# Mycobacterial fructosamine kinase: minibinder replacement trials

Target: fructosamine kinase from Mycobacteriaceae

Target sequence: MTEFVKRHAGAPAGYFAWEAAGLQWLSSVDGGVPCATVVSVDATSLTLRRLDSVTPSPEAAYTFGSRLAVTHDAGAPAFGAGPDGWDGPGFFGPLSQLLPMSLRRHQRWGEFYAEERLAPMADLAAARLDASTRGLIDGVVRRCRAGDFDDDDQPARLHGDLWSGNLVWTPTGAVLIDPAAHAGHRETDLAMLALFGCPHYDAILAGYQRVRSLKPGWRNRIGLHQLFPLLAHVVLFGGGYARQTHAAARAALAP

Starting binder sequence: MVEEKLREYARELSKETGFSEKFILDFLRELYEKNKAYLSKPKDPDELIREVAKDFKEIFREFYR

A model of the two together, with the target as the first chain:
């Protein structure tokens, strides 16, 4: 069939409208990333067009990287902001077990990441982490609040859940699915894409940097940016993610 | 059965990479579900898993050593 329906009667109010708003917001940027096509949306369902899959190529990866940089550069009014025109809540996680994701706006990235991502999720995860890991995460939060990771980048339009499973390689290029779209730091999408591996990741980075050079040290900040999704997985699926979370927090604190 | 294949691959990848079996299994389950939902012609589960296993092992060597 050329279409499929995401349906969940128990989904939080506005979830499917949220996902549709994100897909439209990301795909609205001229020269930016393509996303899955929304056919229709209502209170309990989202209908999408199916995609044809092909083997990833370095050429498609390079082009995707360039398009991602263009999408990030299109900007947003503040860190944390949801898609243009969206006035509802944000969500993160699998449809069966969605977590709320704050869209409260901040002028400084570190404040946004500490207050709206790390601290709330770390509180929820705390019982499933040992004292050493909790201490490292507290250190990361303190440094984010202090502005240690702030830079002069403007808020970027993020996919917000950009791991390799949300990147579909089609005959016309790579296409994004399942966003948690909001404004954040461009490095967050790139770090998330590294979490489980990605075909032709170096070609993606080359294409990206043709459009927008990444700041020195961005690779050392990969753990910092992966910390939120790892904490979310601890909350959702238990302490099996604790070792990876510990490693990410240590990396974030390393010079 | 697909679930048993996913569990078998997760055990193998856990032994090779050091990532927890649960971490890998949750990842593979999600990939399998997206494959079924989004693709006009879903990939065979064995093919899907083999394609990502190479990248998964490589990312372990690059970022987590």
């Amino acid at each position: 069939m050329t279409e499929f329906v995401k349906r969940h009667a128990g989904a939080p109010a506005g979830y499917f409208a949220w996902e549709a708003a994100g897909l439209q917001w990301l795909s609205s940027v001229d020269g930016g990333v393509p996303c899955a096509t929304v056919v229709s949306v209502d209170a309990t369902s989202l209908t999408l067009r199916r995609l044809d899959s092909v083997t990833p190529s370095p050429e498609a990866a390079y082009t995707f990287g360039s398009r991602l940089a263009v999408t990030h550069d299109a900007g947003a009014p503040a860190f944390g902001a949801g898609p243009d025109g969206w006035d509802g809540p944000g969500f993160f996680g699998p449809l069966s077990q969605l977590l709320p994701m704050s869209l409260r706006r901040h002028q400084r990235w570190g404040e946004f990441y500490a207050e709206e991502r790390l601290a709330p999720m770390a509180d929820l995860a705390a019982a499933r982490l040992d004292a050493s890991t909790r201490g490292l995460i507290d250190g990361v939060v303190r440094r984010c609040r202090a502005g240690d990771f702030d830079d002069d980048d403007q808020p970027a339009r993020l996919h917000g859940d950009l791991w390799s499973g949300n990147l579909v390689w089609t005959p016309t290029g790579a296409v994004l699915i399942d966003p948690a779209a909001h404004a954040g730091h461009r490095e967050t999408d790139l770090a998330m894409l590294a979490l489980f591996g990605c075909p032709h990741y170096d070609a993606i980075l080359a294409g990206y940097q043709r459009v927008r050079s990444l700041k020195p040290g961005w690779r050392n900040r990969i753990g910092l940016h992966q910390l939120f999704p790892l904490l979310a997985h601890v909350v959702l699926f238990g302490g099996g993610y604790a070792r990876q979370t510990h490693a990410a927090a240590r990396a974030a604190l390393a010079p | 059965m697909v679930e048993e294949k996913l569990r078998e691959y997760a055990r193998e990848l856990s032994k090779e990479t050091g990532f927890s079996e649960k971490f890998i299994l949750d990842f593979l389950r999600e990939l399998y579900e997206k494959n079924k939902a989004y693709l006009s012609k879903p990939k065979d589960p064995d093919e899907l898993i083999r394609e990502v296993a190479k990248d998964f092992k490589e990312i372990f060597r690059e970022f987590y050593r």

Every structure and every statement about binding here was computed, and nothing was measured in the laboratory.

1. The first trial combined Y38E/K43N. Binder Y38, on helix 2, packed on target F4, K6, L48, I177 and D178, and hydrogen-bonded to K6 and D178. Its backbone also paired with that of target L51. Binder K43, in the following loop, only grazed target S53. Incorporating Y38E/K43N was predicted to reduce affinity by a wide margin, so the parent sequence stayed as it was. The model no longer placed the binder with confidence, so no new contacts could be read. A likely factor is that glutamate lacks tyrosine's aromatic ring and brings a negative charge close to target D178, which is also negative.

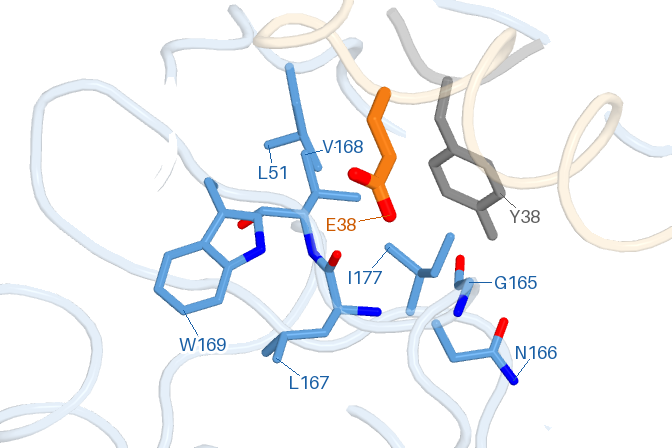
Close-up of Y38E laid onto the earlier design's pose, with the old side chain in gray, the new one in orange and target residues, including L51, N166 and I177, in blue. Each close-up shows one of several predicted models, with close polar atoms joined by dashes; the text counts only contacts that most of the models share.

2. The next trial, E30D/Y38F, returned to binder position 38 and added a neighbor on helix 2. E30 packed on target W163, while Y38 had the contacts described above. Evaluated E30D/Y38F: this binder was predicted to bind far more weakly than the parent sequence, which was retained. D30 still touched W163. F38 kept the packing and the backbone pairing with L51, but lost the hydrogen bonds to target K6 and D178. Phenylalanine has no hydroxyl group, so the loss of those bonds probably contributed, although the two replacements were not separated.

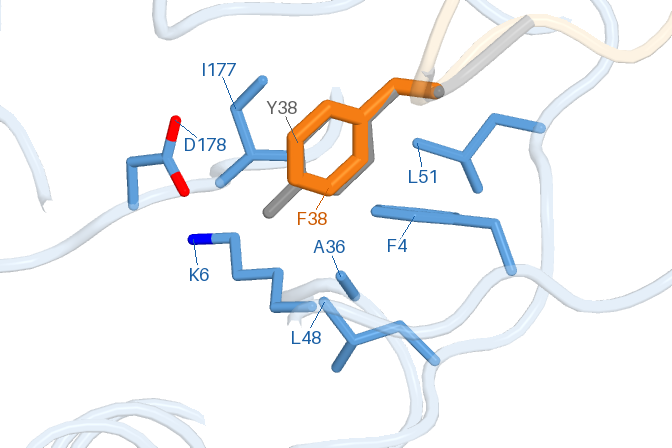
Close-up of Y38F, with target F4, K6, L48, L51, I177 and D178 drawn.

3. This trial paired K34S on helix 2 with Y64S near the end of helix 3. Binder K34 packed on target W163 and G165, hydrogen-bonded to N166 and formed a salt bridge with D178. Y64 hydrogen-bonded to target Q226. The K34S/Y64S variant of the binder was predicted to lose a great deal of affinity, and the parent sequence did not change. S34 made only slight contact with target G165 and I177, and S64 had no steady partner. Nearby, binder F63 let go of target A194 and I222. Serine is short and uncharged, so it could not replace the salt bridge, which may explain part of the drop.

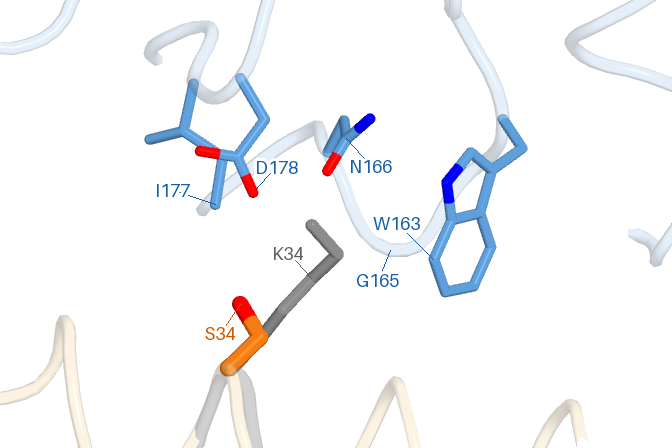
Close-up of K34S, with target W163, G165, N166, I177 and D178 drawn.

4. Here A37D was joined by E51K. Binder A37, on helix 2, packed on target F4, and its backbone hydrogen-bonded to R50. E51, on helix 3, had no steady contact. Incorporating A37D/E51K was predicted to boost affinity, and the double variant became the new parent sequence. D37 kept both of the contacts that A37 had made, and K51 came just within reach of target S53. Elsewhere, binder E58 and I59 now packed on target P199, and F60 on F196, while contacts from G18, F19 and S20 to target R243, Q244 and G240 disappeared. The contacts at the two replaced positions hardly explain the gain, and the trial does not show which replacement mattered.

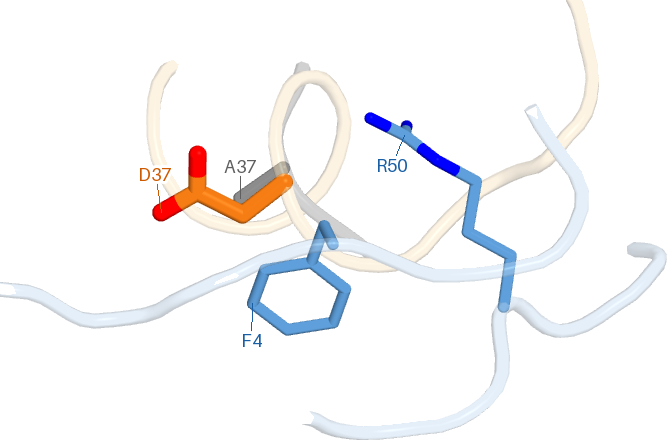
Close-up of A37D, with target F4 and R50 drawn.

5. Two adjacent helix 3 residues changed in E58D/I59F. Binder E58 packed on target P199, and I59 packed on S164, G197 and P199. Evaluated E58D/I59F: this binder was predicted to bind about as strongly as the parent sequence, which was kept. D58 lost its contact. F59 preserved the packing of I59 and added a backbone pairing with target C198, but contacts from binder L31, K34 and L39 to target W163, G165 and L51 were lost. These gains and losses may have offset each other.

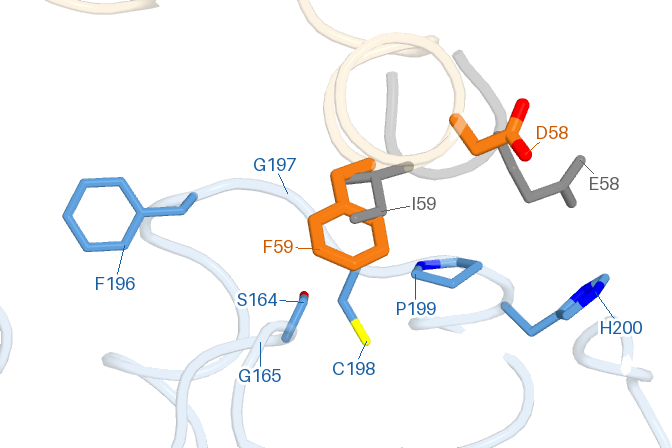
Close-up of I59F and E58D, with target S164, G197, C198 and P199 among the residues drawn.

6. The trial of K36R/Y38F put phenylalanine at position 38 beside a different replacement. Binder K36 met target R50 through a backbone hydrogen bond, and Y38 still held its pocket of F4, K6, L48, I177 and D178. The K36R/Y38F variant of the binder was predicted to lose affinity heavily, leaving the parent sequence in place. The binder had no reliable predicted placement. The missing tyrosine hydroxyl is again a plausible contributor. K36R conserves positive charge, and its own effect remains unknown.

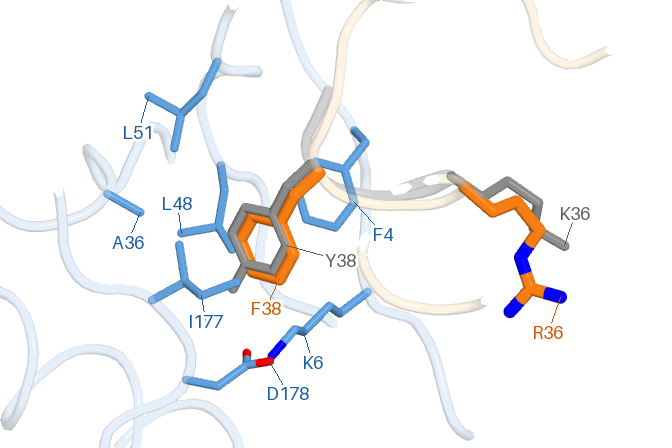
Close-up of Y38F and K36R, with target F4, K6, L48, L51, I177 and D178 among the residues drawn.

7. In E30D/I59P, binder E30 packed on target W163, and I59 on S164, G197 and P199. Incorporating E30D/I59P was predicted to reduce affinity severely, and the parent sequence remained. The whole binder shifted. D30 kept only a marginal touch on W163, P59 had no steady contact, and the backbone bonds from binder K36 and L39 to target R50 were lost. New contacts from F19, D26 and F60 to target Q244 and F237 did not make up for this. Proline tends to disrupt a helix, so its place in helix 3 is a likely source of trouble.

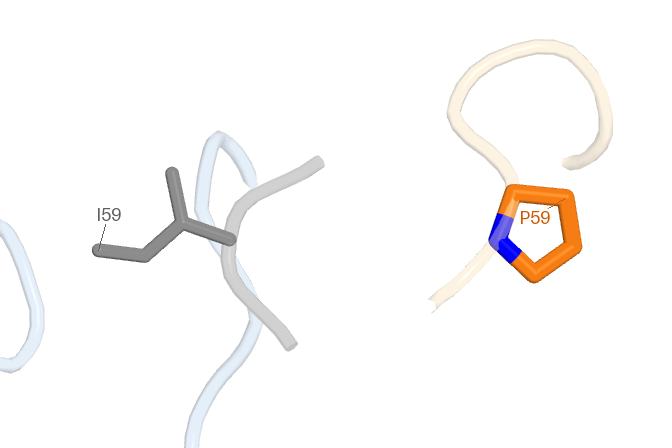
Close-up of I59P, with the old binder laid onto the new pose and no target residue close enough to be drawn.

8. K34L/D37E changed two charged helix 2 residues. Binder K34 packed on target W163, G165 and I177, hydrogen-bonded to N166 and formed a salt bridge with D178. D37 packed on F4, with a backbone bond to R50. Evaluated K34L/D37E: this binder was predicted to bind far more weakly than the parent sequence, which stood. No dependable placement emerged. Leucine has no charge with which to answer target D178, a probable weakness, while the part played by D37E is unresolved.

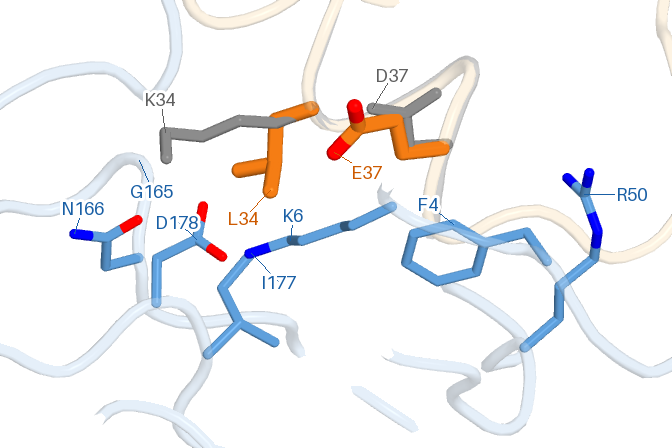
Close-up of K34L and D37E laid onto the earlier design's pose, with target F4, R50, N166, I177 and D178 among the residues drawn.

9. K36D/D37I altered the two binder residues whose backbones hydrogen-bonded to target R50; D37 also packed on target F4. The K36D/D37I variant of the binder was predicted to lose affinity by a large margin, so the parent sequence was unchanged. Its placement was too uncertain to interpret. The earlier contacts do not explain why these side chains mattered so much, since the bonds to R50 came from the backbone.

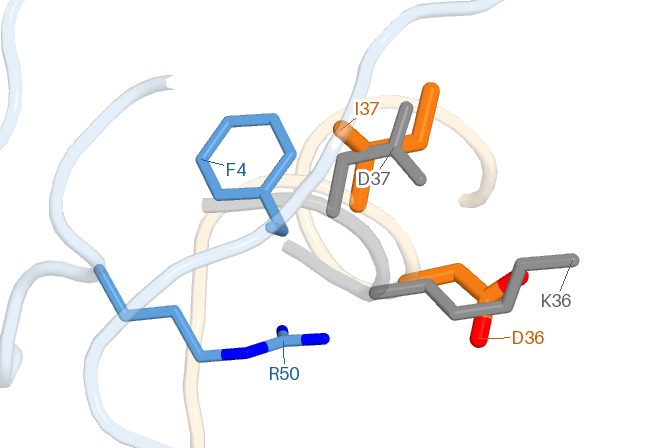
Close-up of D37I and K36D, with target F4 and R50 drawn.

10. K22S/S40A touched opposite ends of helix 2. The side chain of binder K22 hydrogen-bonded to the backbone of target F237. S40, in the loop after the helix, hydrogen-bonded to D52 and paired through its backbone with L51. Incorporating K22S/S40A was predicted to reduce affinity markedly, and the parent sequence was retained. S22 had no steady contact. A40 packed on target R50, L51 and D52 and kept the backbone pairing, but lost the bond to D52. Removing two polar side-chain interactions probably hurt, though their separate shares are unknown.

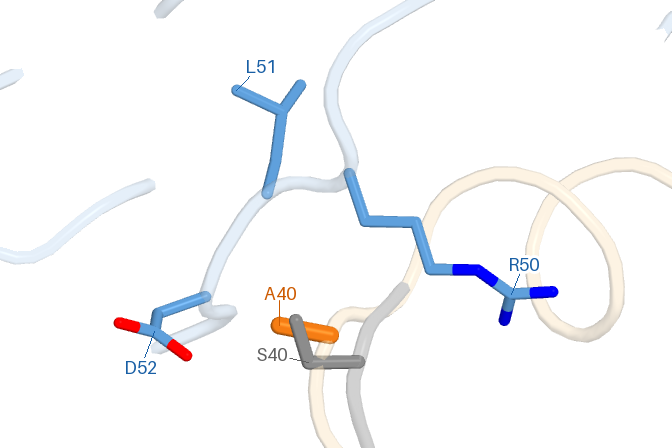
Close-up of S40A, with target R50, L51 and D52 drawn.

11. L31F/K51E combined a larger helix 2 side chain with a return to glutamate at position 51. Binder L31 packed on target W163, and K51 lay near S53. Evaluated L31F/K51E: this binder was predicted to bind more weakly than the parent sequence, which was kept. F31 reached target S164 and G165 as well as W163, but E51 had no steady contact. The pose shifted, restoring contacts from G18, F19 and S20 to target R243, Q244 and G240 while breaking the backbone bonds from K36 and L39 to R50. The extra aromatic packing evidently did not compensate for the other changes.

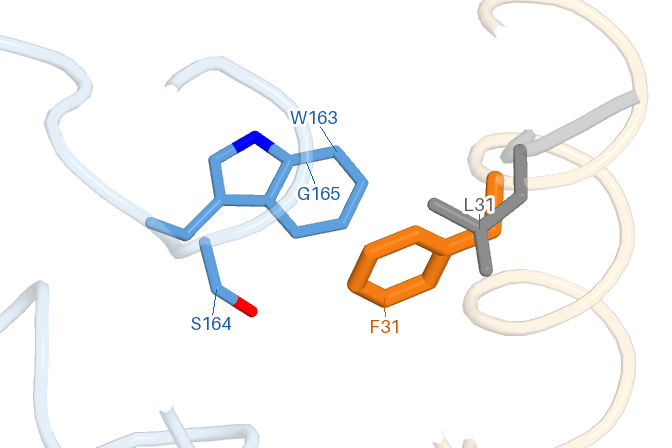
Close-up of L31F, with target W163, S164 and G165 drawn.

12. In E30Q/L39I, binder E30 packed on target W163. L39, just after helix 2, packed on L51 and S53 and made a backbone bond to R50. The E30Q/L39I variant of the binder was predicted to gain affinity, and it became the new parent sequence. Q30 still packed on W163. I39 kept S53, exchanged L51 for V168 and gave up the bond to R50. Binder S40 gained a bond to the backbone of L51, and K51 now hydrogen-bonded to S53. Greasy contact between I39 and V168 may have helped, but the pair was not split.

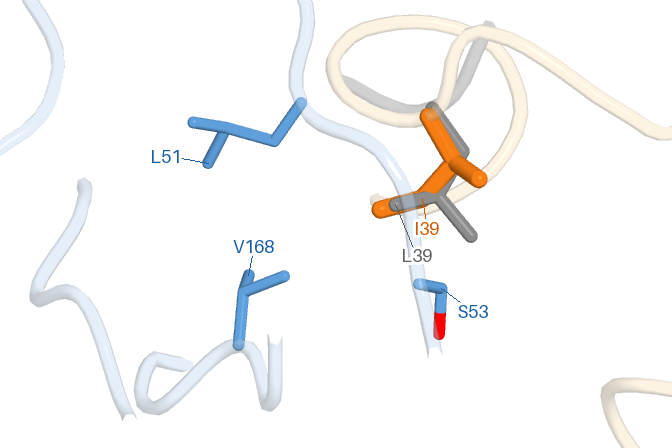
Close-up of L39I, with target L51, S53 and V168 drawn.

13. F23Y/K51L came next. Binder F23, on helix 2, packed on target F196, and K51 hydrogen-bonded to S53. Incorporating F23Y/K51L was predicted to reduce affinity greatly, so the parent sequence held. Y23 gained contacts with target L195, Y241 and Q244, yet the pose shifted and binder I59 and F60 lost packing on S164, P199 and F196. L51 had no steady contact. Leucine cannot replace lysine's polar bond to S53, a possible part of the loss, while the richer contacts of Y23 do not explain it.

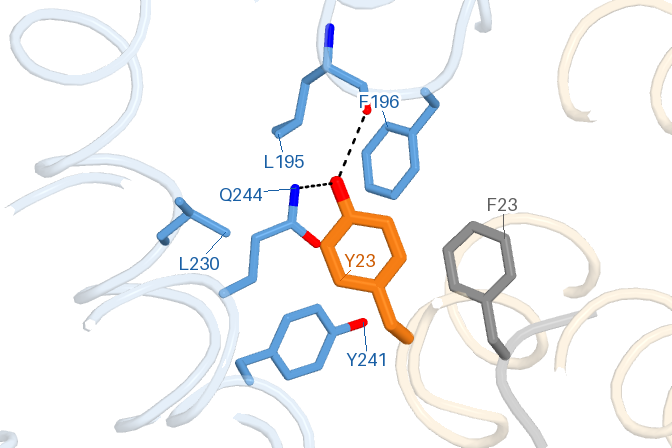
Close-up of F23Y, with target L195, F196, L230, Y241 and Q244 drawn.

14. Y38Q/K43Q tested an uncharged polar residue at binder position 38, where Y38 now also packed on target A36. K43 brushed target M1. Evaluated Y38Q/K43Q: this binder was predicted to bind far more weakly than the parent sequence, which was left intact. No trustworthy placement was found. Glutamine is polar but lacks an aromatic ring, so polarity alone was probably not enough in this pocket.

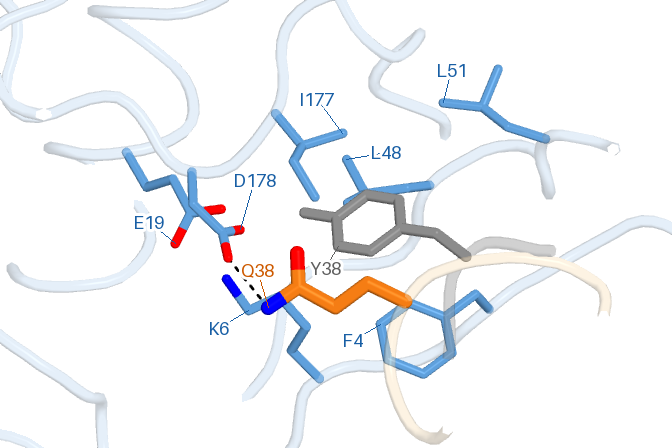
Close-up of Y38Q, with target F4, K6, L48, L51, I177 and D178 among the residues drawn.

15. K34R/E58F kept the positive charge at binder position 34 and placed an aromatic ring at 58. K34 had its contacts with target W163, G165, I177, N166 and D178, and E58 packed on P56 and P199. The K34R/E58F variant of the binder was predicted to lose affinity dramatically, and the parent sequence stayed. Again, the predicted placement was unreliable. Arginine is bulkier than lysine and may fit this site less well, but E58F could equally be responsible.

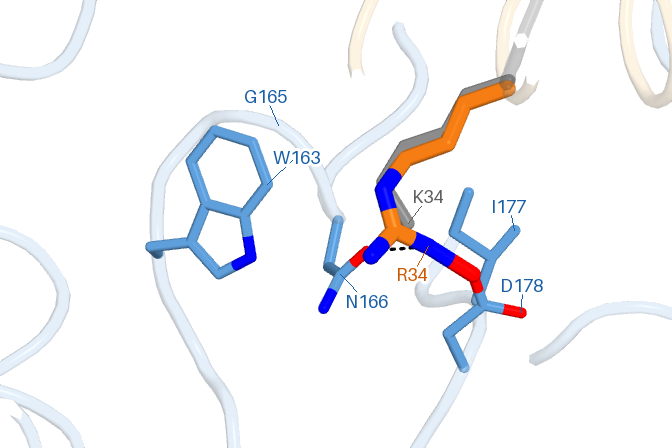
Close-up of K34R, with target W163, G165, N166, I177 and D178 drawn.

16. F27Y/R65K replaced one helix 2 aromatic with another and changed the binder's last residue. F27 packed on target W163 and F196, while R65 had no steady contact. Incorporating F27Y/R65K was predicted to boost affinity, and the variant became the parent sequence. Y27 kept both packing contacts and added a hydrogen bond to the backbone of F196. Binder I59 also paired with C198 through its backbone, and F60 packed on G197. The added polar bond of Y27 is a reasonable explanation; K65 still touched nothing steadily.

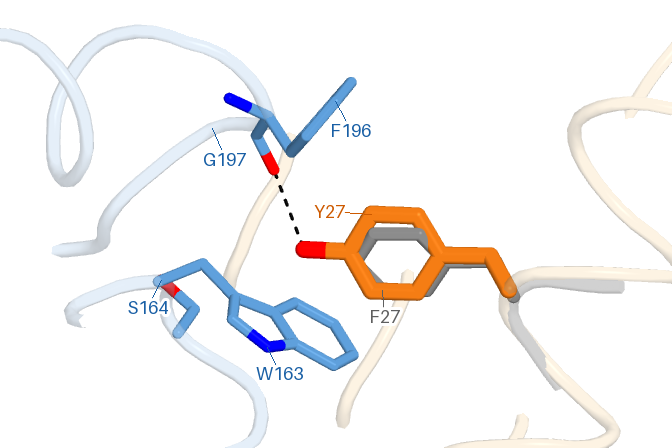
Close-up of F27Y, with target W163, S164, F196 and G197 drawn.

The best design overall was the product of trial 16. It carries F27Y/E30Q/A37D/L39I/E51K/R65K relative to the start, and its predicted affinity is far better.

Final binder sequence: MVEEKLREYARELSKETGFSEKFILDYLRQLYEKNKDYISKPKDPDELIRKVAKDFKEIFREFYK

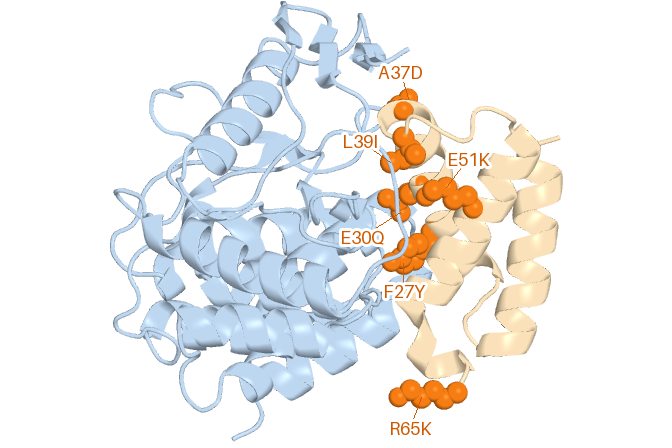
The whole final complex, with the target in pale blue, the binder in pale orange and the side chains that differ from the start as orange spheres.

**What this target wants from a binder**

The predictions favor a helix 2 that combines aromatic packing with well-placed polar groups. Position 38 is the clearest case: tyrosine offers both a ring and a hydroxyl to target F4, K6, L48, I177 and D178, and glutamate, phenylalanine and glutamine all came with large losses. Position 34 favors lysine, near target W163, N166 and D178. Serine, leucine and arginine all fared far worse there, so positive charge alone may not suffice. Every one of these replacements had a companion, so the blame is not fully isolated.

Against target W163 and F196, tyrosine at 27 looks favorable. Position 30 accepted glutamine, whereas aspartate appeared only in variants that lost heavily. Near target R50, aspartate at 37 and lysine at 36 are the safer choices, though the contacts do not say why. Isoleucine at 39 suits the ground between S53 and V168, and the polar side chains of K22 and S40 seem worth keeping. Lysine at 51 is favored near S53; glutamate and leucine there accompanied losses.

On helix 3, position 59 needs a nonpolar residue that suits a helix, to pack on S164, G197 and P199. Isoleucine served well and phenylalanine was tolerated, but proline is best avoided. Finally, more contacts did not always mean better predicted binding: the larger or richer side chains at 31 and 23 came with shifted poses and weaker predictions. Preserving the overall placement matters as much as adding a local contact.